A leucine on a surface loop of phosphoglycerate mutase, a glycolytic enzyme here from Ligilactobacillus saerimneri, sits at the center of the site that a small helical binder approaches. All the structures and changes in binding described here come from computer prediction, with no laboratory measurement behind them.

Target sequence: MAFTVYLVRHGQTESNLKGQNQGWADTPLTLTGRRTAIETGKHLAHVAFTKAFSSDTGRAQATARLILAQNELTSLKQPIPLVYFREQYYGFFENVPYEQLWAAVLHHEGYRSLDKFLNHHDFNQTKDSFKRADPLSLAEDQYEFWSRLNRGLTYLRDHCQDGDKVLVTSHAETIGCLVQHYRPDLITKREQMPENGAVTKLVFTPNNVEVVYYNHYRTDQTY

Starting binder sequence: MSVEELLLEAYRIYKETGDKKVFVKKAYKFLKKHYPGITEDEAAEIIDKLLDNNKMYFEFKLGI

Co-folded model of the target and the binder:
């Protein structure tokens, strides 16, 4: 039993454009974000999608709808929204500028520079640092993040069948952490997180997730 | 009770009554721990933004 997942980061949002940290807080796609989603849809127009899911954020749902609208091989028009594919929850730091989030983390962790902090903390340890720096302790730690995402993977295995071609729209941290888990050679630094509208192709088998490609967003790449 | 549990209970009261006062009071105690000079009025402004930005979290945790 094997099925294919096309995992897509949503298009640019107003918060992305403003440099604000965006997890569970939601803002609309920009015009650029909508155009990017349409282009991703054209790149994937050869795929006969049999199922479509998204995070339940508006930005992920809107991206999935735009992708599906470009496709004449499927009758699907909307994703099924699922909480499991949401971005990292940043708690107190939702819609806070990136600079303020990182300043709070560095201050709380006793680091002078972001580069030094990131050299000593992997993506999972960084989630724990977000929670420790959060004055209300609301941010997800690595356990909470992976517990939620793993429920999403289980949901796909329970609801998808052999040969299914599945669209899933999600977010940068979620996609990047998932890919790093199965292919740590592909992502070692935060600047390697996926571009807006980028496609990652996964093959799910009973015991594994194969990363066929990661972070494809240009027209001259294979999809 | 954890910080999260106290805030979830206070959020339930806010959703049931429309009154933020319990939530603001509970959150202020924890904010003051990180920002000792913060006044309750300054904290209230921060907490209003927090409530707007974290609606999906609280609704998810409370099943509403």
């Amino acid at each position: 039993m094997a099925f294919t997942v096309y995992l897509v980061r949503h298009g640019q949002t107003e918060s992305n454009l403003k440099g604000q940290n965006q997890g569970w807080a939601d803002t609309p796609l920009t015009l650029t974000g909508r155009r990017t989603a349409i282009e991703t849809g054209k790149h994937l127009a050869h795929v006969a999608f049999t199922k479509a899911f998204s995070s339940d954020t508006g930005r992920a749902q809107a991206t999935a709808r735009l992708i599906l609208a470009q496709n004449e091989l499927t009758s699907l028009k909307q994703p099924i929204p699922l909480v499991y594919f949401r971005e990292q929850y940043y708690g107190f730091f939702e819609n806070v500028p990136y600079e303020q989030l990182w300043a709070a983390v560095l201050h709380h962790e006793g680091y002078r520079s972001l580069d030094k902090f990131l050299n000593h903390h992997d993506f999972n340890q960084t989630k724990d640092s977000f929670k420790r720096a959060d004055p209300l302790s609301l941010a997800e730690d690595q356990y909470e993040f992976w517990s939620r995402l793993n429920r999403g993977l289980t949901y796909l295995r329970d609801h998808c069948q052999d040969g299914d071609k599945v669209l899933v729209t999600s977010h940068a941290e979620t996609i990047g952490c998932l890919v790093q888990h199965y292919r740590p050679d592909l992502i070692t630094k935060r600047e390697q997180m996926p571009e807006n509208g980028a496609v990652t192709k996964l093959v799910f088998t009973p015991n594994n997730v194969e990363v066929v490609y990661y972070n494809h967003y240009r027209t001259d790449q294979t999809y | 009770m954890s910080v999260e549990e106290l805030l979830l209970e206070a959020y339930r009261i806010y959703k049931e009554t429309g009154d933020k006062k319990v939530f603001v009071k509970k959150a202020y105690k924890f904010l003051k721990k990180h920002y000792p000079g913060i006044t309750e009025d300054e904290a209230a402004e921060i907490i209003d933004k927090l409530l707007d930005n974290n609606k999906m979290y609280f609704e998810f945790k409370l099943g509403i």

That leucine is the target's Leu136, and all three binder helices reach it. Around it lie the target's Pro135, Leu138 and Phe92, while the binder's third helix continues past Tyr89 toward Trp24 and Arg86. Each mutant is built from the working design, the best so far, and compared with it.

## Glutamate at 57

What happens when Y57E puts an acid in place of a tyrosine on the binder's third helix? The mutant is a far poorer predicted binder and is dropped. Tyr57 rests against the target's Trp24, Tyr89 and Leu138, whereas with glutamate no reliable bound arrangement emerges. A short, charged side chain probably cannot replace a broad ring among these aromatic and nonpolar neighbors.

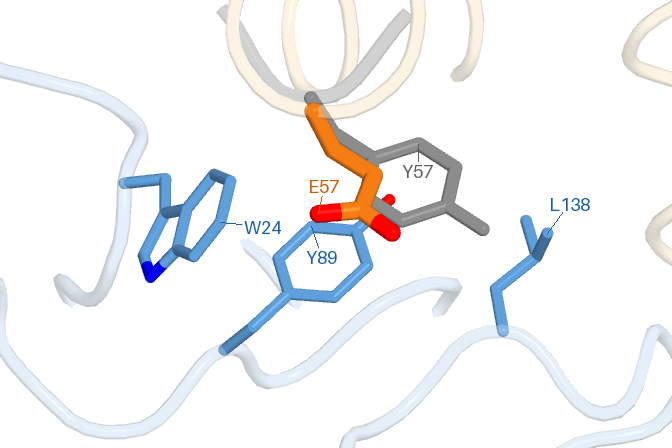
Y57E beside the target's Trp24, Tyr89 and Leu138, with the old side chain gray, the new one orange and target residues blue. Throughout, dashed lines are the polar contacts of just the one model drawn; a bond that most other predictions lack is treated as absent in the text.

## Lysine at 3

How does V3K, near the start of the first helix, change things? It yields a better predicted binder, which becomes the working design. Valine lies against the target's Leu136. Lysine keeps that contact, reaches Ser137 and forms a hydrogen bond to the backbone of Pro135. It seems to suit this spot because its carbon chain can cover a nonpolar surface while its amino group finds a polar partner.

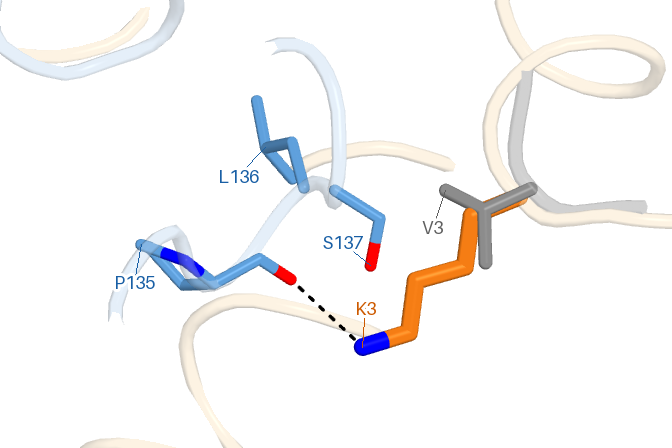
V3K with the target's Pro135, Leu136 and Ser137.

## Positions 7, 27 and 56

What comes of enlarging a residue on each helix with L7Y, A27T and M56F? The result is a much poorer predicted binder, and none of the edits is kept. In the working design, Leu7 presses on the target's Leu136, Ala27 grazes it, and Met56 brushes Trp24, Asp56 and Arg86. The mutant cannot be placed on the target with confidence. Crowding around Leu136 is possible, but no single edit can be blamed.

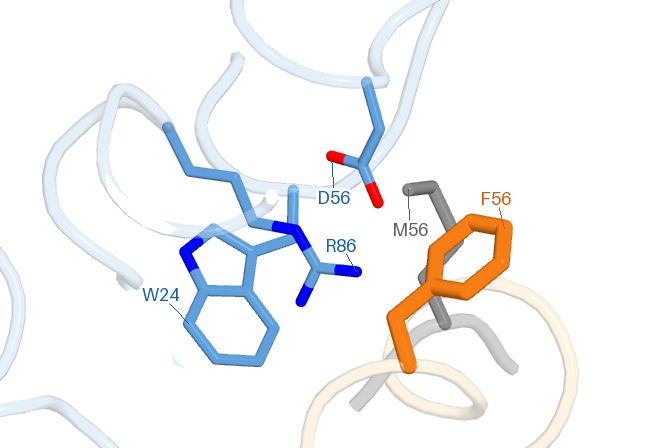
M56F near the target's Trp24, Asp56 and Arg86.

## Rings at 7, 57 and 60

How does the binder fare with the aromatic edits L7Y, Y57W and F60Y? It is a far poorer predicted binder, so the working design stands. Leu7 normally meets the target's Leu136, Tyr57 meets Trp24, Tyr89 and Leu138, and Phe60 meets Trp24 and Val83. The new rings leave no dependable model of the complex. L7Y is common to this mutant and the previous one, which makes it a suspect, though tryptophan might also be too large at 57.

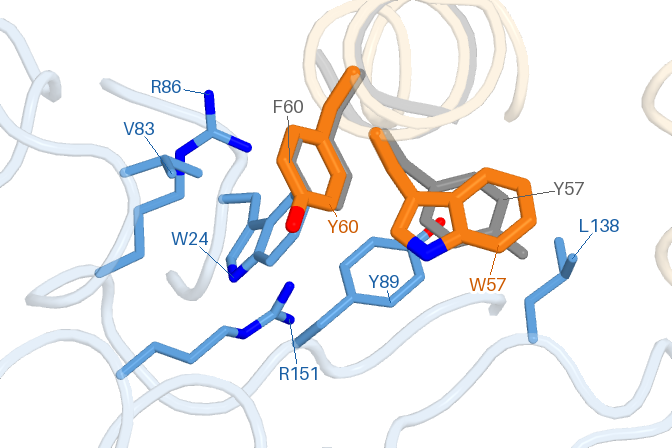
Y57W and F60Y among the target's Trp24, Val83, Arg86, Tyr89, Leu138 and Arg151.

## Positions 46, 53 and 57

What do I46E, N53F and Y57Q do together on the third helix? They also make a much poorer predicted binder and are set aside. Ile46 lies on the target's Phe92, Asn53 hydrogen-bonds to Asn95 and the Glu94 backbone, and Tyr57 supplies its ring contacts. The mutant's position is too uncertain to read new contacts from. Losing the ring at 57 could be enough, but the charge beside Phe92 and the missing amide at 53 may contribute.

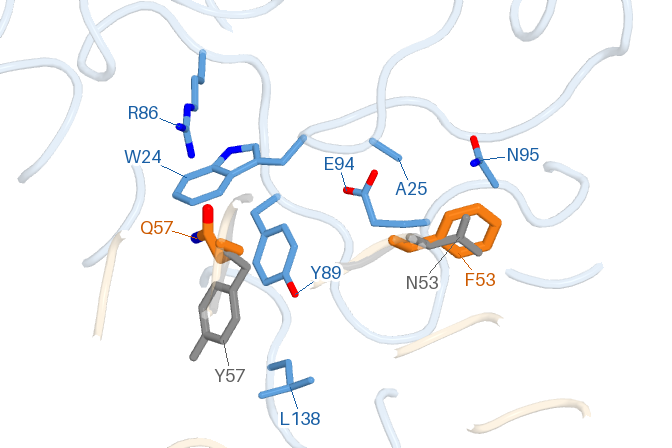
N53F and Y57Q, laid onto the earlier design's pose, with the target's Trp24, Ala25, Arg86, Tyr89, Glu94, Asn95 and Leu138.

## Positions 31, 50 and 53

What follows when L31G and L50R replace two leucines and N53Y adds a ring? This mutant is a poorer predicted binder and is not kept. Leu31, on the second helix, covers the target's Phe92 and Pro135, while glycine only skims Pro135 and Leu136. Arg50 retains Phe92 but gives up Leu136. Tyr53 still hydrogen-bonds to Asn95, though no longer to the Glu94 backbone.

Elsewhere, the binder's Lys3 loses its bond to Pro135, while His34 gains one to the backbone of the target's Arg132 and Ala27 and Tyr35 make closer contact. Thinner nonpolar cover over the central patch plausibly outweighs those gains, although the edits cannot be separated.

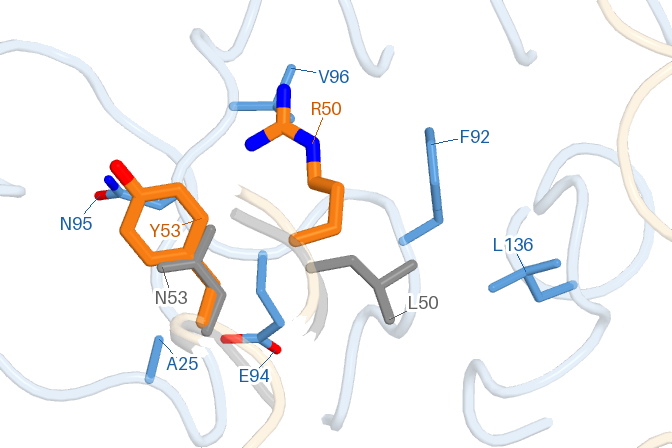
N53Y and L50R with the target's Ala25, Phe92, Glu94, Asn95, Val96 and Leu136.

## Position 57 with Lys3 present

Does Y57E behave differently now that the binder carries Lys3? No, it is again a far poorer predicted binder and is discarded. The ring's contacts with the target's Trp24, Tyr89 and Leu138 give way to an uncertain complex, so the added hold on the first helix apparently cannot compensate.

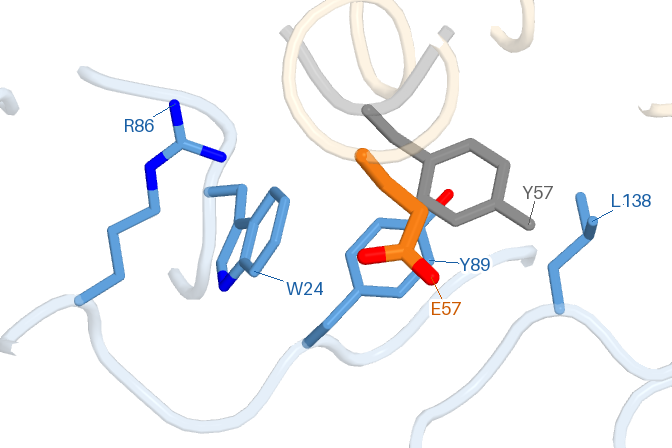
Y57E with the target's Trp24, Arg86, Tyr89 and Leu138.

## Glutamate at 60

What about F60E, which swaps a ring for an acid one helical turn further along? This one is a better predicted binder and joins Lys3 in the working design. Phe60 leans on the target's Trp24 and Val83, whereas Glu60 forms a salt bridge with Arg86. In addition, the binder's Lys3 gains a hydrogen bond to Ser137, Asn53 settles against Glu94, Phe58 reaches Leu138, and Glu4 no longer sits close to the target's like-charged Glu144. Pairing with an opposite charge likely explains why glutamate suits this end of the helix.

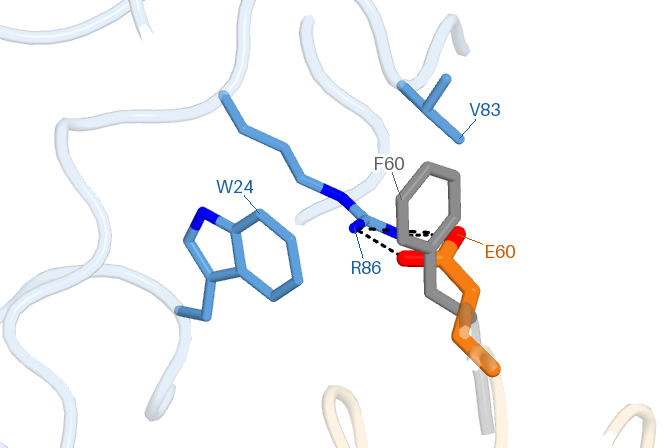
F60E with the target's Trp24, Val83 and Arg86.

## Position 57 with Glu60 present

With the salt bridge nearby, what does Y57E do? Once more the mutant is a much poorer predicted binder, and tyrosine stays. Without the ring against the target's Trp24, Tyr89 and Leu138, no credible complex is found. The same kind of edit can have opposite effects just a turn apart, presumably because the neighbors differ.

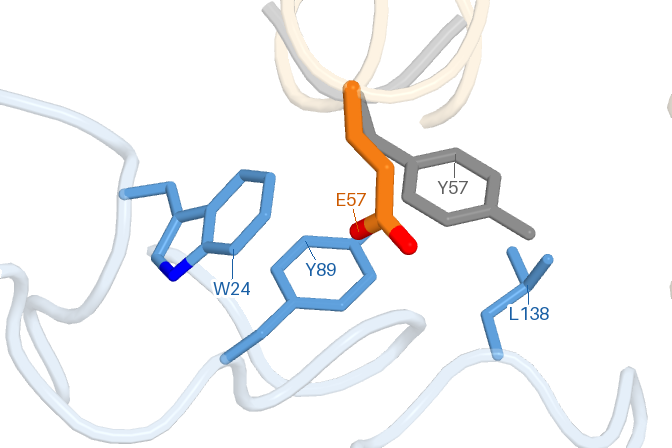
Y57E next to the target's Trp24, Tyr89 and Leu138.

## Phenylalanine at 50

What does L50F do in the middle of the third helix? The mutant is about as good a predicted binder as the working design and is not adopted. Like leucine, the ring touches the target's Phe92 and Leu136, and it adds Leu138, which the binder's Glu4 and Leu7 now also reach. The bulk evidently fits, but extra contacts do not guarantee an improvement.

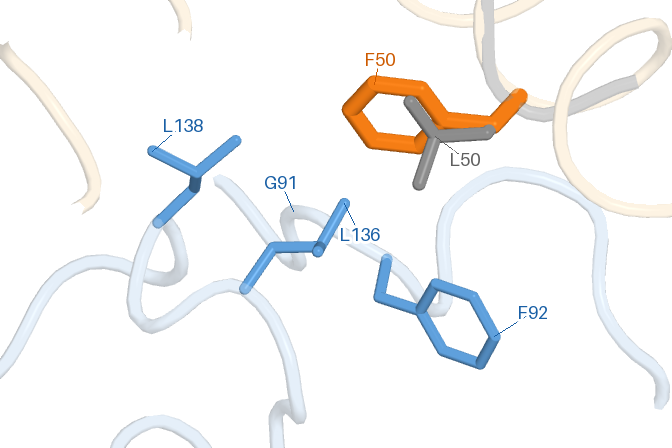
L50F with the target's Gly91, Phe92, Leu136 and Leu138.

## Positions 7, 53 and 56

How do L7F, N53V and M56N fare as a group? They give neither a better nor a poorer predicted binder, and are left behind. Phe7 takes over leucine's contact with the target's Leu136. Val53 stays against Glu94 and Asn95 without asparagine's hydrogen bonds, and Asn56 loses methionine's contacts with Trp24 and Arg86.

Among the binder's other residues, Phe23 replaces Phe30 on Leu136, Asn54 loses its bond to Gly91, and Glu4 and Glu60 come near acidic target residues. The edited positions seem adaptable, although gains and losses could be cancelling.

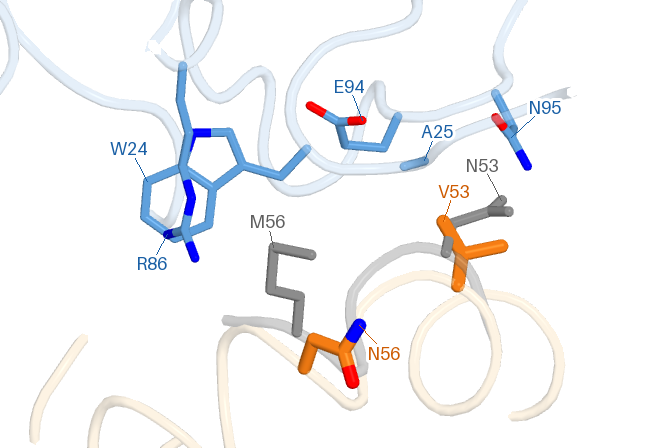
N53V and M56N with the target's Trp24, Ala25, Arg86, Glu94 and Asn95.

## Serine at 54

What is the effect of N54S, which shortens a polar side chain on the third helix? A poorer predicted binder results, so asparagine remains. Asn54 rests on the target's Tyr89 and hydrogen-bonds to both that residue and the Gly91 backbone. Serine keeps only the bond to Tyr89, probably lacking the reach to bridge the two.

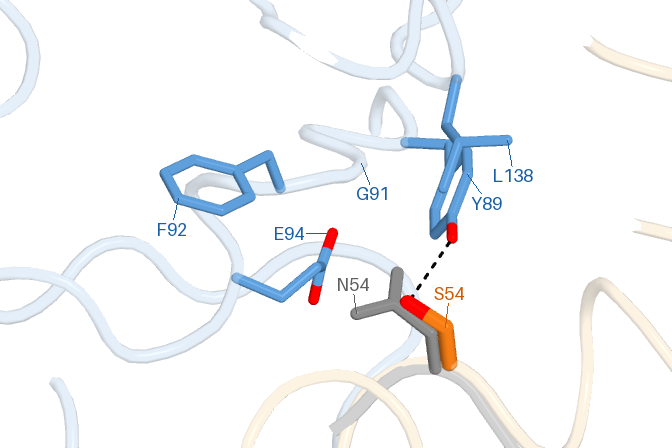
N54S with the target's Tyr89, Gly91, Phe92, Glu94 and Leu138.

## Histidine at 35

Does Y35H, in the loop after the second helix, make a difference? It does: the mutant is a poorer predicted binder and is passed over. Tyr35 only grazes the target's Phe92 and Pro135, and histidine makes no lasting contact. So faint a touch does not fully explain the drop, and the tyrosine may also support the binder's own fold.

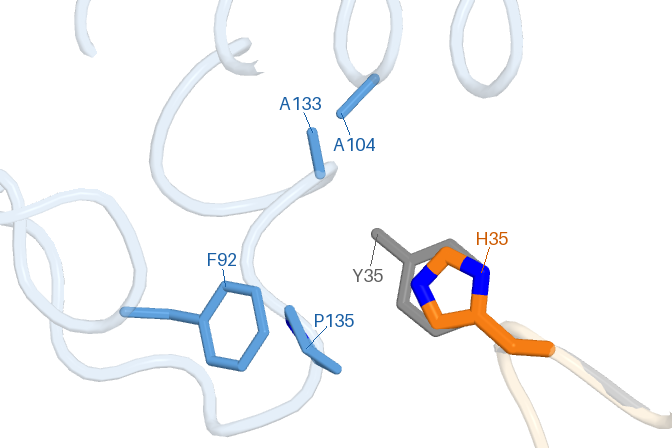
Y35H with the target's Phe92, Ala104, Ala133 and Pro135.

## Isoleucine at 24

What does V24I change on the second helix? The mutant is an essentially equal predicted binder, and the working design keeps valine. Neither side chain has steady contact with the target, so little change is unsurprising, even though the binder's Asn53 eases away from the target's Glu94.

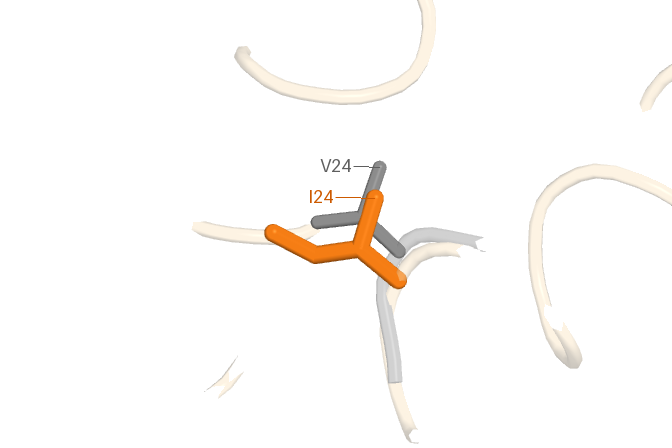
V24I, with no target residue close enough to draw.

## Positions 46, 48 and 50

What happens when L50F returns alongside I46A and D48S? The combination is a better predicted binder, and all three edits are carried forward. Ala46 only brushes the target's Phe92, on which isoleucine rested, and position 48 has no steady target contact before or after. Phe50 extends leucine's footprint from Phe92 and Leu136 to Gly91 and Leu138. The binder's Leu31 gains Leu136, His34 bonds to the Ala133 backbone, and Glu4 meets Leu138 as Phe58 leaves it.

Since L50F alone makes little difference, the gain appears to need at least one of the other edits. Alanine may make room for the ring, but that idea is untested.

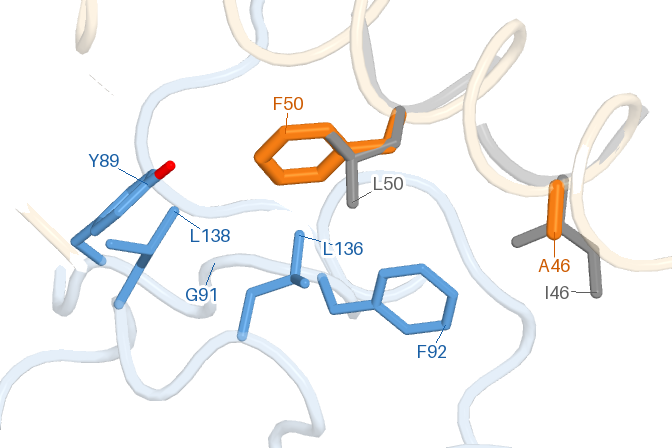
L50F and I46A with the target's Tyr89, Gly91, Phe92, Leu136 and Leu138.

## What the target asks of a binder

The best design overall carries V3K, I46A, D48S, L50F and F60E. It is a far better predicted binder than the starting design, with a confidently modelled interface.

Final binder sequence: MSKEELLLEAYRIYKETGDKKVFVKKAYKFLKKHYPGITEDEAAEAISKFLDNNKMYFEEKLGI

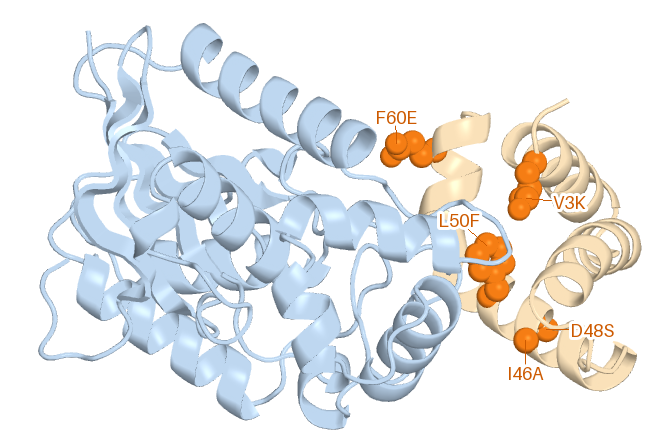
The final complex, with the target pale blue, the binder pale orange and the side chains that differ from the start as orange spheres.

The predictions favor nonpolar cover over the target's Phe92, Pro135, Leu136 and Leu138, supplied by binder positions 7, 30, 31 and 50, with phenylalanine at 50 favored in the company of Ala46 and Ser48. They favor tyrosine at 57 against Trp24 and Tyr89, asparagine at 54 to link Tyr89 and Gly91, and tyrosine over histidine at 35. At the edges, they favor charged side chains with partners in reach: lysine at 3 for the Pro135 backbone and Ser137, and glutamate at 60 for Arg86.

Above all, the predictions argue against glutamate at 57, and they also disfavor serine at 54. Tyrosine at 7, glycine at 31 and arginine at 50 deserve caution, though the evidence against them comes only from mutants with several edits.